# Mutating a nanobody against a STAS/SEC14 domain-containing protein

The target was a STAS/SEC14 domain-containing protein from Polyangia: MYTINNAVGALVEIRIWTPVTVEEAGAWSRDHDRVVDGVADTYVCFVDLVGATVFPPGAVEAYTAVMRDEPRLRRTGILLGTSAVQSLQVDRMLRDASNPVRRAYRDPLELLAWLDPVLGPLERVRLRSVMRQHGHVTELAHG

The starting binder was a nanobody: DVQLVESGGGLVQPGGSLRLSCAASESISSSRALAWYRQGPGEQRELVAVIYSPTLIDYADSVKGRFTISRDNAKNMVYLLMSNLRPEDTAVYYCNRRSARPWGQGTQVTVSS

Structure prediction before any mutation:
């Protein structure tokens, strides 16, 4: 299961949760392209994987194929779930894509610190709103 | 910086076939995803086909089974073979790296009797 959204500026909000099929990862690839094509210049991605566990090999292949060549991506912050296998899959995808603008975090506050320098004020507010709505931060984080 | 130039568009009858060509200004790494997009009159641009690798190719549902994307790395070419063309395939067709800017001028395909 997934959602992809561009609600504010250049911020692209991605959420993936299990179960995931190979066909669904293909649909994700097409929806990703459609959403980022709607952003006029560069984009910034937040990827929420907290609800995901283990990806099928065909889904890993589809995600990695997209990640290998994202010419307009400025930064991606990936929020990891608790699965050790998922963390290893994400590490492998990041190494294969070999793009230092993508980082993965378990701590949502470290992820916010990674993305904030490339976000405007409205995008920062939106990102924090999304993280609160998903239950990753409390009202203690300033927007 | 790689330039991509589309060609091979034209007027074709319904049920006909056409091959679009995309010439790259220099060699393109086989790991880069190359794609065809189209934009019909008054429509948003849509992804038609993408080739990530020789074994990983994806198509829009509207063209599955009728269109074939391919690439020839030795010639720095990307192709779109369009078969069983329909009036709704009428559009300007663009070649680019997936999700890249800028867009080229494209090549017009018109399917009409």
């Amino acid at each position: 299961m997934y959602t992809i959204n561009n609600a504010v500026g250049a911020l692209v909000e991605i959420r993936i949760w299990t179960p995931v099929t190979v066909e669904e990862a293909g649909a994700w690839s097409r929806d990703h392209d459609r959403v980022v094509d709607g952003v006029a210049d560069t984009y910034v991605c937040f990827v929420d994987l907290v609800g995901a566990t283990v990806f099928p090999p065909g889904a890993v292949e589809a995600y990695t194929a997209v990640m290998r060549d994202e010419p307009r991506l400025r930064r991606t912050g990936i929020l990891l779930g608790t699965s050790a296998v998922q963390s290893l899959q994400v590490d492998r995808m990041l190494r294969d894509a070999s793009n230092p603008v993508r980082r993965a975090y378990r701590d949502p506050l470290e992820l916010l610190a990674w993305l904030d320098p490339v976000l405007g004020p409205l995008e920062r507010v939106r990102l924090r709103s999304v993280m609160r709505q998903h239950g990753h931060v409390t009202e203690l984080a300033h927007g | 910086d790689v330039q991509l130039v589309e060609s091979g568009g034209g007027l074709v009858q319904p049920g006909g076939s056409l091959r679009l060509s995309c010439a790259a200004s220099e060699s393109i790494s086989s790991s880069r995803a190359l794609a065809w997009y189209r934009q019909g009159p008054g429509e948003q641009r849509e992804l038609v086909a993408v080739i990530y690798s020789p074994t990983l190719i994806d198509y829009a549902d509207s063209v599955k089974g009728r269109f074939t994307i391919s690439r020839d790395n030795a010639k720095n070419m990307v192709y779109l073979l369009m078969s069983n063309l329909r009036p709704e395939d009428t559009a300007v067709y663009y070649c680019n790296r997936r999700s890249a800017r800028p867009w080229g001028q494209g090549t017009q395909v018109t399917v009409s009797s």

Residues are numbered sequentially along each chain, without an antibody numbering scheme. All structures and binding outcomes here were estimated by computation, and none was measured.

The nanobody sat against a helical surface and its neighbouring loops. In CDR3, R97 paired with target D69, R98 and S99 lay beside target D33, and R101 paired with target D37. In CDR2, Y52 rested on target A65 and V66, L56 met target E61, and D58 paired with target R30. R32 of CDR1 lay against target D69, while framework residues Y37, R45 and L47 reached target D33 and D37.

Mutant 1. The predicted outcome of R to N at position 32, A to K at 33 and R to Y at 98 was a large loss of binding. Binder R98 had hydrogen-bonded to target H32 and the S29 backbone, which tyrosine might struggle to reproduce. However, the mutant had no reliable pose, and no single mutation could be blamed. The starting design remained the running best.

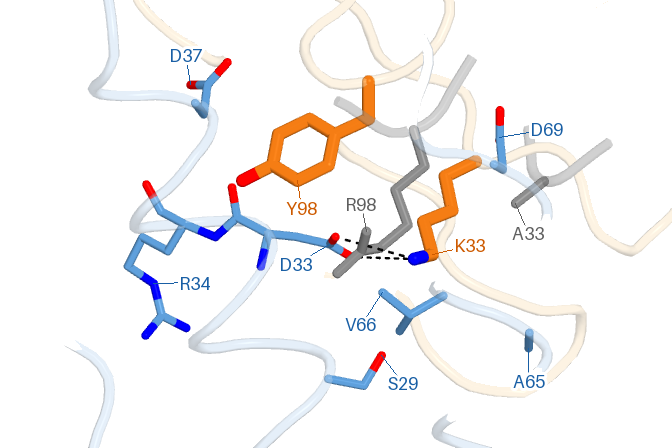
R to Y at 98 and A to K at 33 near target S29, D33 and D69, with old side chains gray, new ones orange and target residues blue. These views use one predicted model apiece and draw its polar contacts as dashes; a bond that most other predictions lack is treated as absent in the text.

Mutant 2. R to Y at position 32, Y to P at 52 and D to T at 58 produced much looser modelled binding than the running best. The mutations removed a ring from target A65 and V66 and a charge from beside target R30. Either might have mattered, but no dependable pose emerged, and the set was dropped.

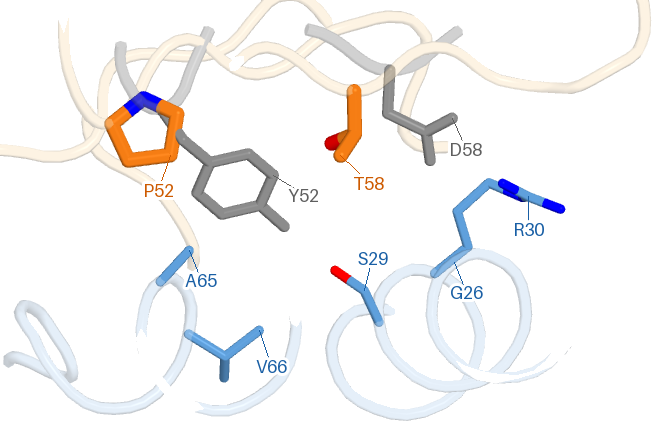
Y to P at 52 and D to T at 58 near target R30, A65 and V66.

Mutant 3. Binding was computed for S to V at position 99, which hurt it badly. Valine kept the backbone hydrogen bond to target R72 and touched V36 and P71, but lacked serine's hydroxyl for bonding to target D33. Binder Y37 and L47 also lost hold of D33. New bonds from binder A33 and R98 apparently could not compensate, and serine stayed.

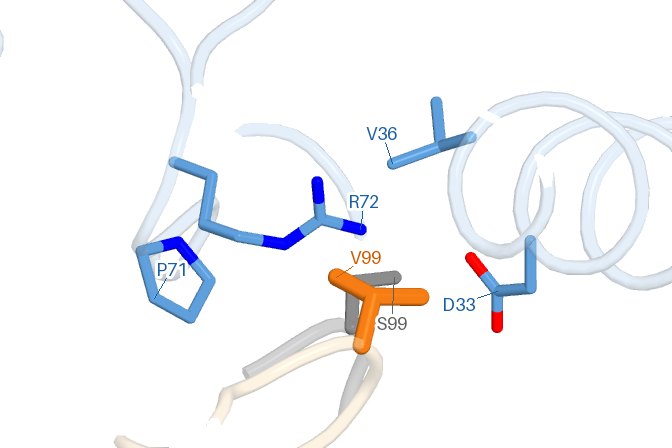
S to V at 99 near target D33, V36, P71 and R72.

Mutant 4. With Y to L at position 52, R to Y at 98 and S to N at 99, predicted affinity came out far behind the running best. Both CDR3 side chains had contacted target D33, so that region may have been disrupted. Without a credible pose the cause stayed open, and none of the three was kept.

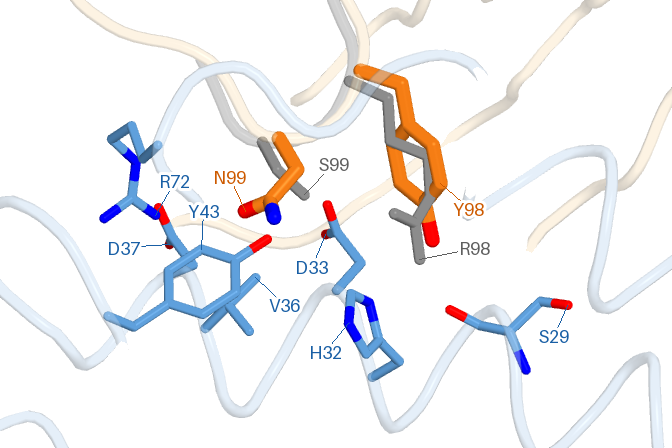
S to N at 99 and R to Y at 98, laid onto the earlier pose near target H32 and D33.

Mutant 5. D to T at position 58 was expected to weaken binding sharply. Aspartate had formed a salt bridge with target R30, which neutral threonine could not do. No convincing pose was found, but this lone mutation suggested that the charge pair mattered. D58 stayed.

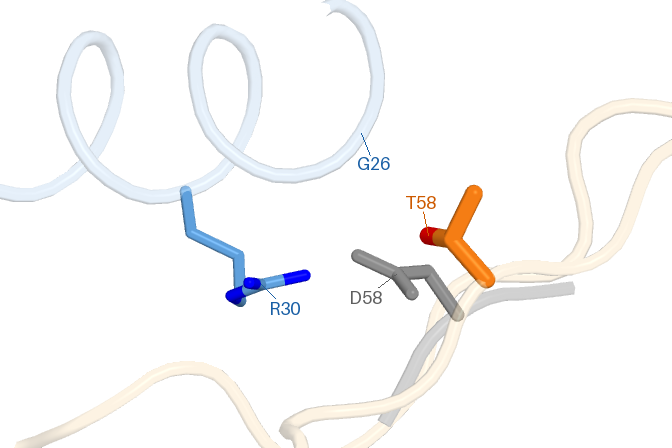
D to T at 58 near target G26 and R30.

Mutant 6. For A to H at position 33, the predicted status was greatly diminished affinity. Binder A33 had only grazed target D69, so there was little contact to lose. A rigid ring may have been too bulky, though the mutant gave no trustworthy pose to check. It was discarded.

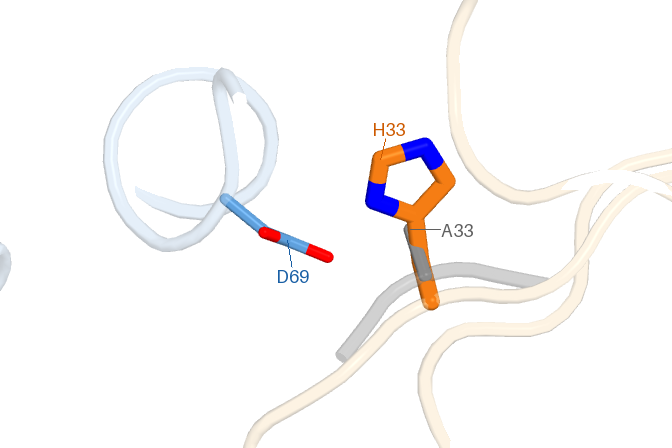
A to H at 33, laid onto the earlier pose near target D69.

Mutant 7. The modelled outcome of R to Y at position 32, L to M at 34 and Y to H at 59 was a gain in binding. Binder Y32 touched target D69 less than arginine had, position 34 still made no steady contact, and position 59 still only brushed target R30. The backbone of binder A33 gained a hydrogen bond to D69, perhaps because CDR1 settled differently. All three mutations entered the running best, with the credit undivided.

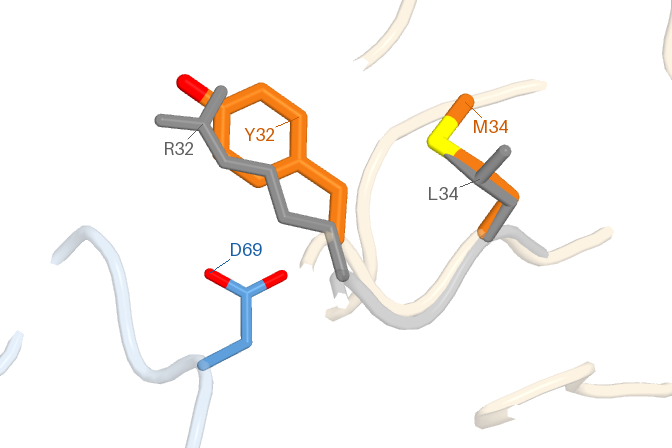
R to Y at 32 and L to M at 34 near target D69.

Mutant 8. Y to I at position 52 produced far looser predicted binding than the running best, with no reliable pose. Tyrosine had covered target A65 and V66. Isoleucine is also hydrophobic, so the ring's flat shape or reach probably mattered, consistent with the earlier proline and leucine mutants. Y52 was retained.

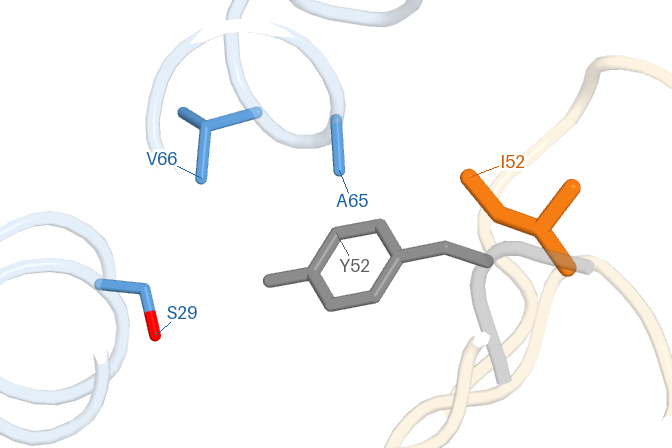
Y to I at 52, laid onto the earlier pose near target S29, A65 and V66.

Mutant 9. Binding was modelled for Y to N at position 32, L to K at 56 and H to W at 59, which together hurt it severely. Binder L56 had rested on target E61 and A65. Lysine might in principle have paired with E61, but no dependable pose appeared, and the effects could not be separated. The running best stood.

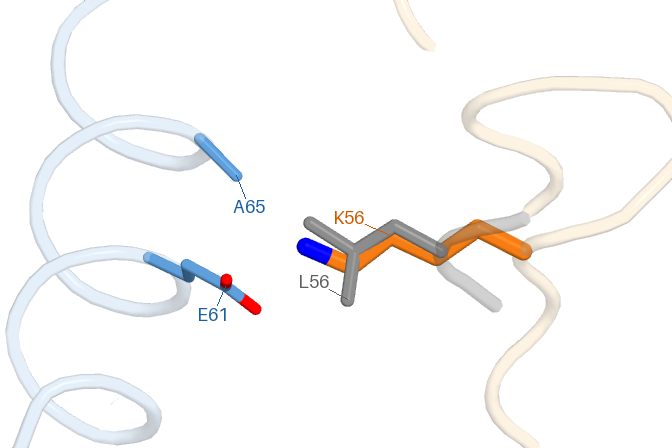
L to K at 56 near target E61 and A65.

Mutant 10. With S to F at position 31, Y to E at 32 and S to K at 99, computed affinity came out far behind. Glutamate could have been repelled by target D69, and lysine was much longer than the serine bonded to target D33. These remained guesses in the absence of a credible pose, and the mutant was set aside.

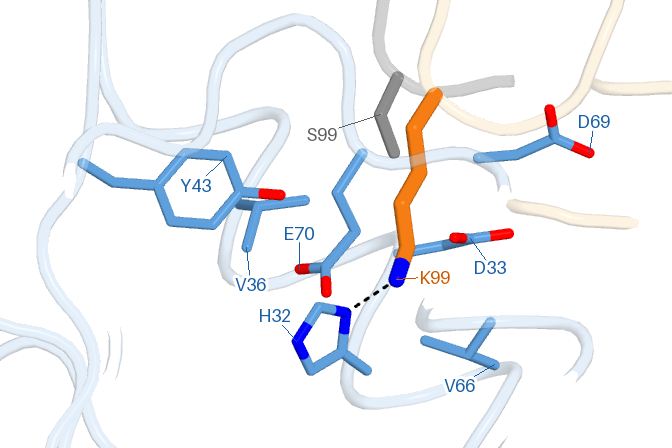
S to K at 99 near target H32, D33 and V36.

Mutant 11. L to Y at position 56 was expected to improve binding. Tyrosine preserved leucine's contacts with target E61 and A65 and added A62. Alanines leave a shallow, nonpolar patch on a helix, which the broad ring plausibly covered better. This became the running best.

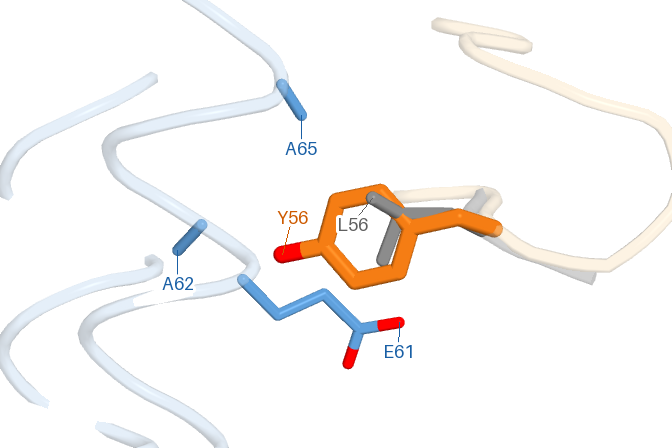
L to Y at 56 near target E61, A62 and A65.

Mutant 12. For Y to R at position 32, the predicted status was much lower affinity than the running best. The restored arginine lay against target D69 again, whereas tyrosine had scarcely reached it, so these contacts did not explain the loss. The reversal did isolate a preference for Y32 in this background, and tyrosine stayed.

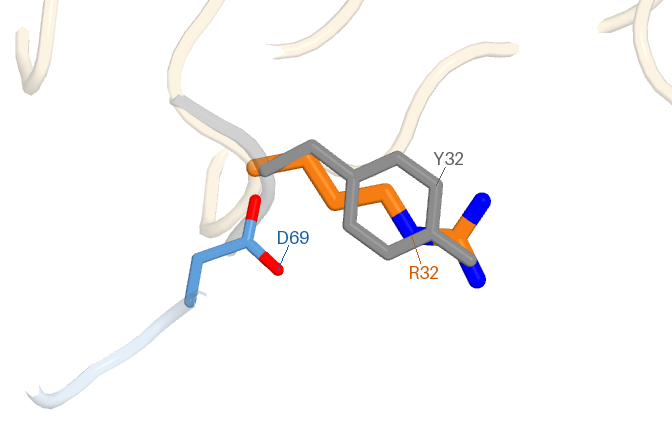
Y to R at 32 near target D69.

Mutant 13. The computed outcome of R to N at position 101 was a large loss of binding. Arginine had made a salt bridge with target D37 and hydrogen bonds to the D37 and V39 backbone. Asparagine merely skimmed target A40 and R72. Those lost bonds apparently outweighed any relief of repulsion from R72, so R101 was kept.

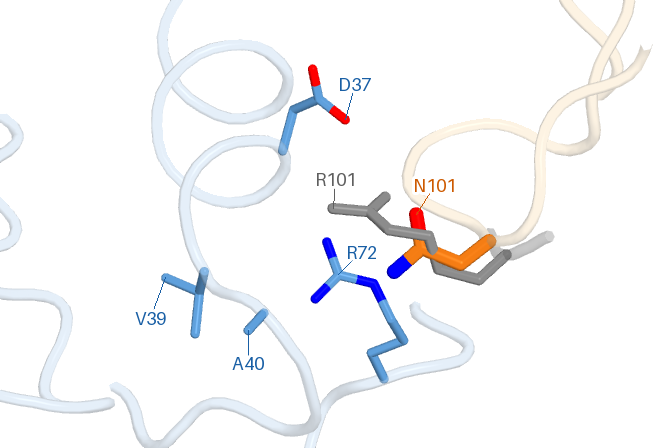
R to N at 101 near target D37, V39, A40 and R72.

Mutant 14. Y to W at position 56 produced looser predicted binding than the running best. Tryptophan still covered target A62 and A65 but lost E61. The larger ring seemed to fit this stretch of helix less well, and Y56 remained.

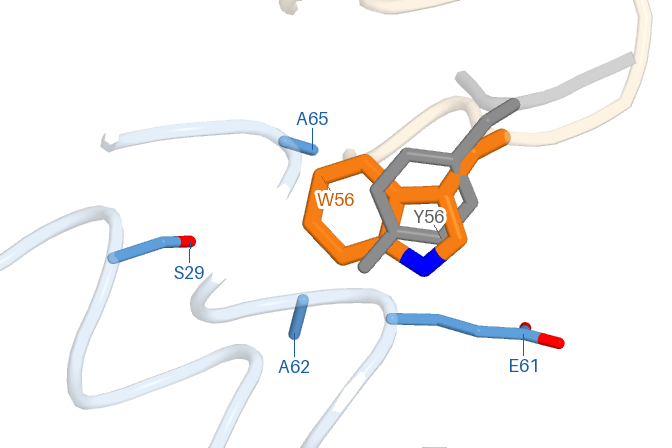
Y to W at 56 near target E61, A62 and A65.

Mutant 15. Binding was computed for Y to K at position 56, D to Q at 58 and R to L at 101, which hurt it greatly. The mutant gave up the ring on target A62 and A65 and the charges that paired with target R30 and D37. It had no convincing pose, any of the three could have been responsible, and all were dropped.

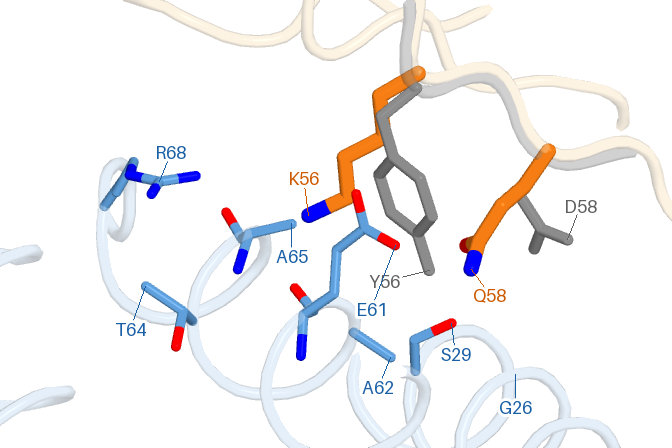
Y to K at 56 and D to Q at 58, laid onto the earlier pose near target S29, E61 and A65.

Mutant 16. With A to N at position 33, predicted affinity came out ahead of the running best. Asparagine kept the backbone hydrogen bond to target D69, packed against that residue and added a hydrogen bond to the target A65 backbone. A compact amide may have fitted where histidine, and possibly lysine, had been too large in the starting design. N33 was carried forward.

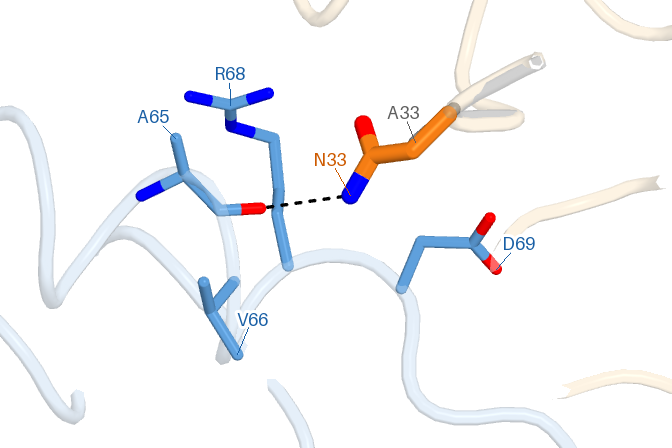
A to N at 33 near target A65, V66 and D69.

Mutant 17. Y to D at position 56 was expected to weaken binding markedly. It replaced the ring covering target E61, A62 and A65 with a short acid. Lost packing and repulsion from E61 were both plausible, although no trustworthy pose was available to show them. Tyrosine stayed.

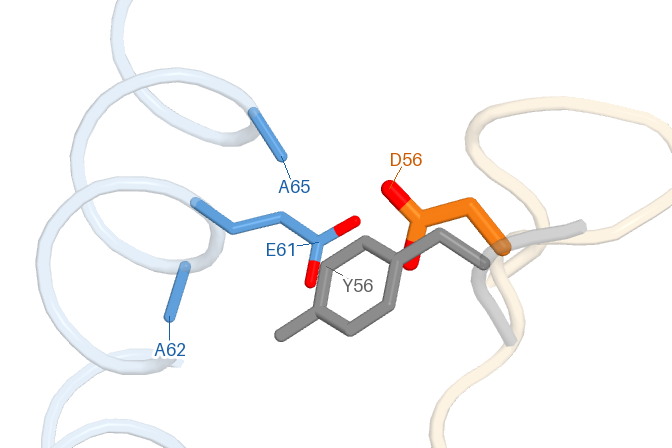
Y to D at 56, laid onto the earlier pose near target E61, A62 and A65.

Mutant 18. For R to L at position 98, the predicted status was diminished affinity. Leucine still touched target D33 but lost V66 and the hydrogen bonds to H32 and the S29 backbone. Binder R101 also lost its bond to the target V39 backbone. The site seemed to need arginine's reach and hydrogen-bond donors, and R98 was retained.

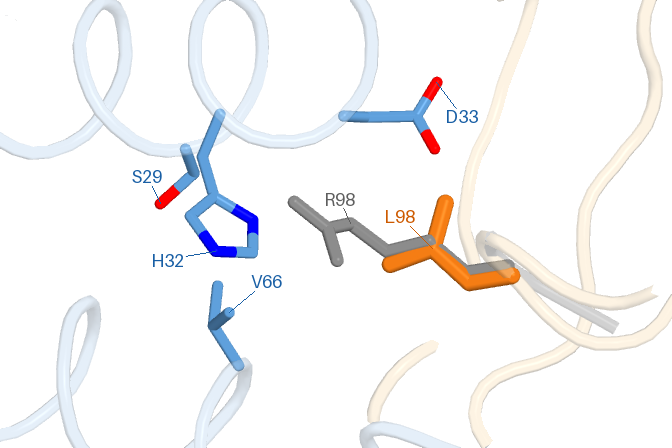
R to L at 98 near target S29, H32, D33 and V66.

The best design overall was mutant 16, predicted to bind far better than the start, with a confidently modelled interface. It carried Y32, N33, M34, Y56 and H59: DVQLVESGGGLVQPGGSLRLSCAASESISSSYNMAWYRQGPGEQRELVAVIYSPTYIDHADSVKGRFTISRDNAKNMVYLLMSNLRPEDTAVYYCNRRSARPWGQGTQVTVSS

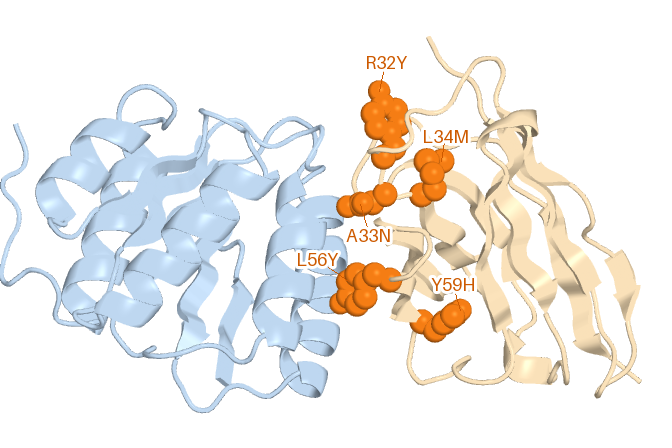
The final complex, with the target pale blue, the binder pale orange and side chains that differ from the start as orange spheres.

For this target, the predictions favored a polar, positively charged CDR3 against the acidic surface. Binder R98 reached target S29 and H32, the small hydroxyl of S99 bonded to D33, and R101 held D37. Binder R97 paired with target D69, and framework Y37 and L47 met target D33, though these three were never mutated. Target R30 called for an acid at position 58, joined by binder D61 in the final model.

Along target E61 to V66, the predictions favored tyrosines at binder positions 52 and 56, with asparagine at 33 bonding to the A65 backbone. Tyrosine was preferred to arginine at 32, while the separate value of M34 and H59 remained unknown. The predictions argued against aliphatic replacements at 52, 98 and 99, histidine at 33, aspartate or tryptophan at 56, and removing the charge at 58 or 101.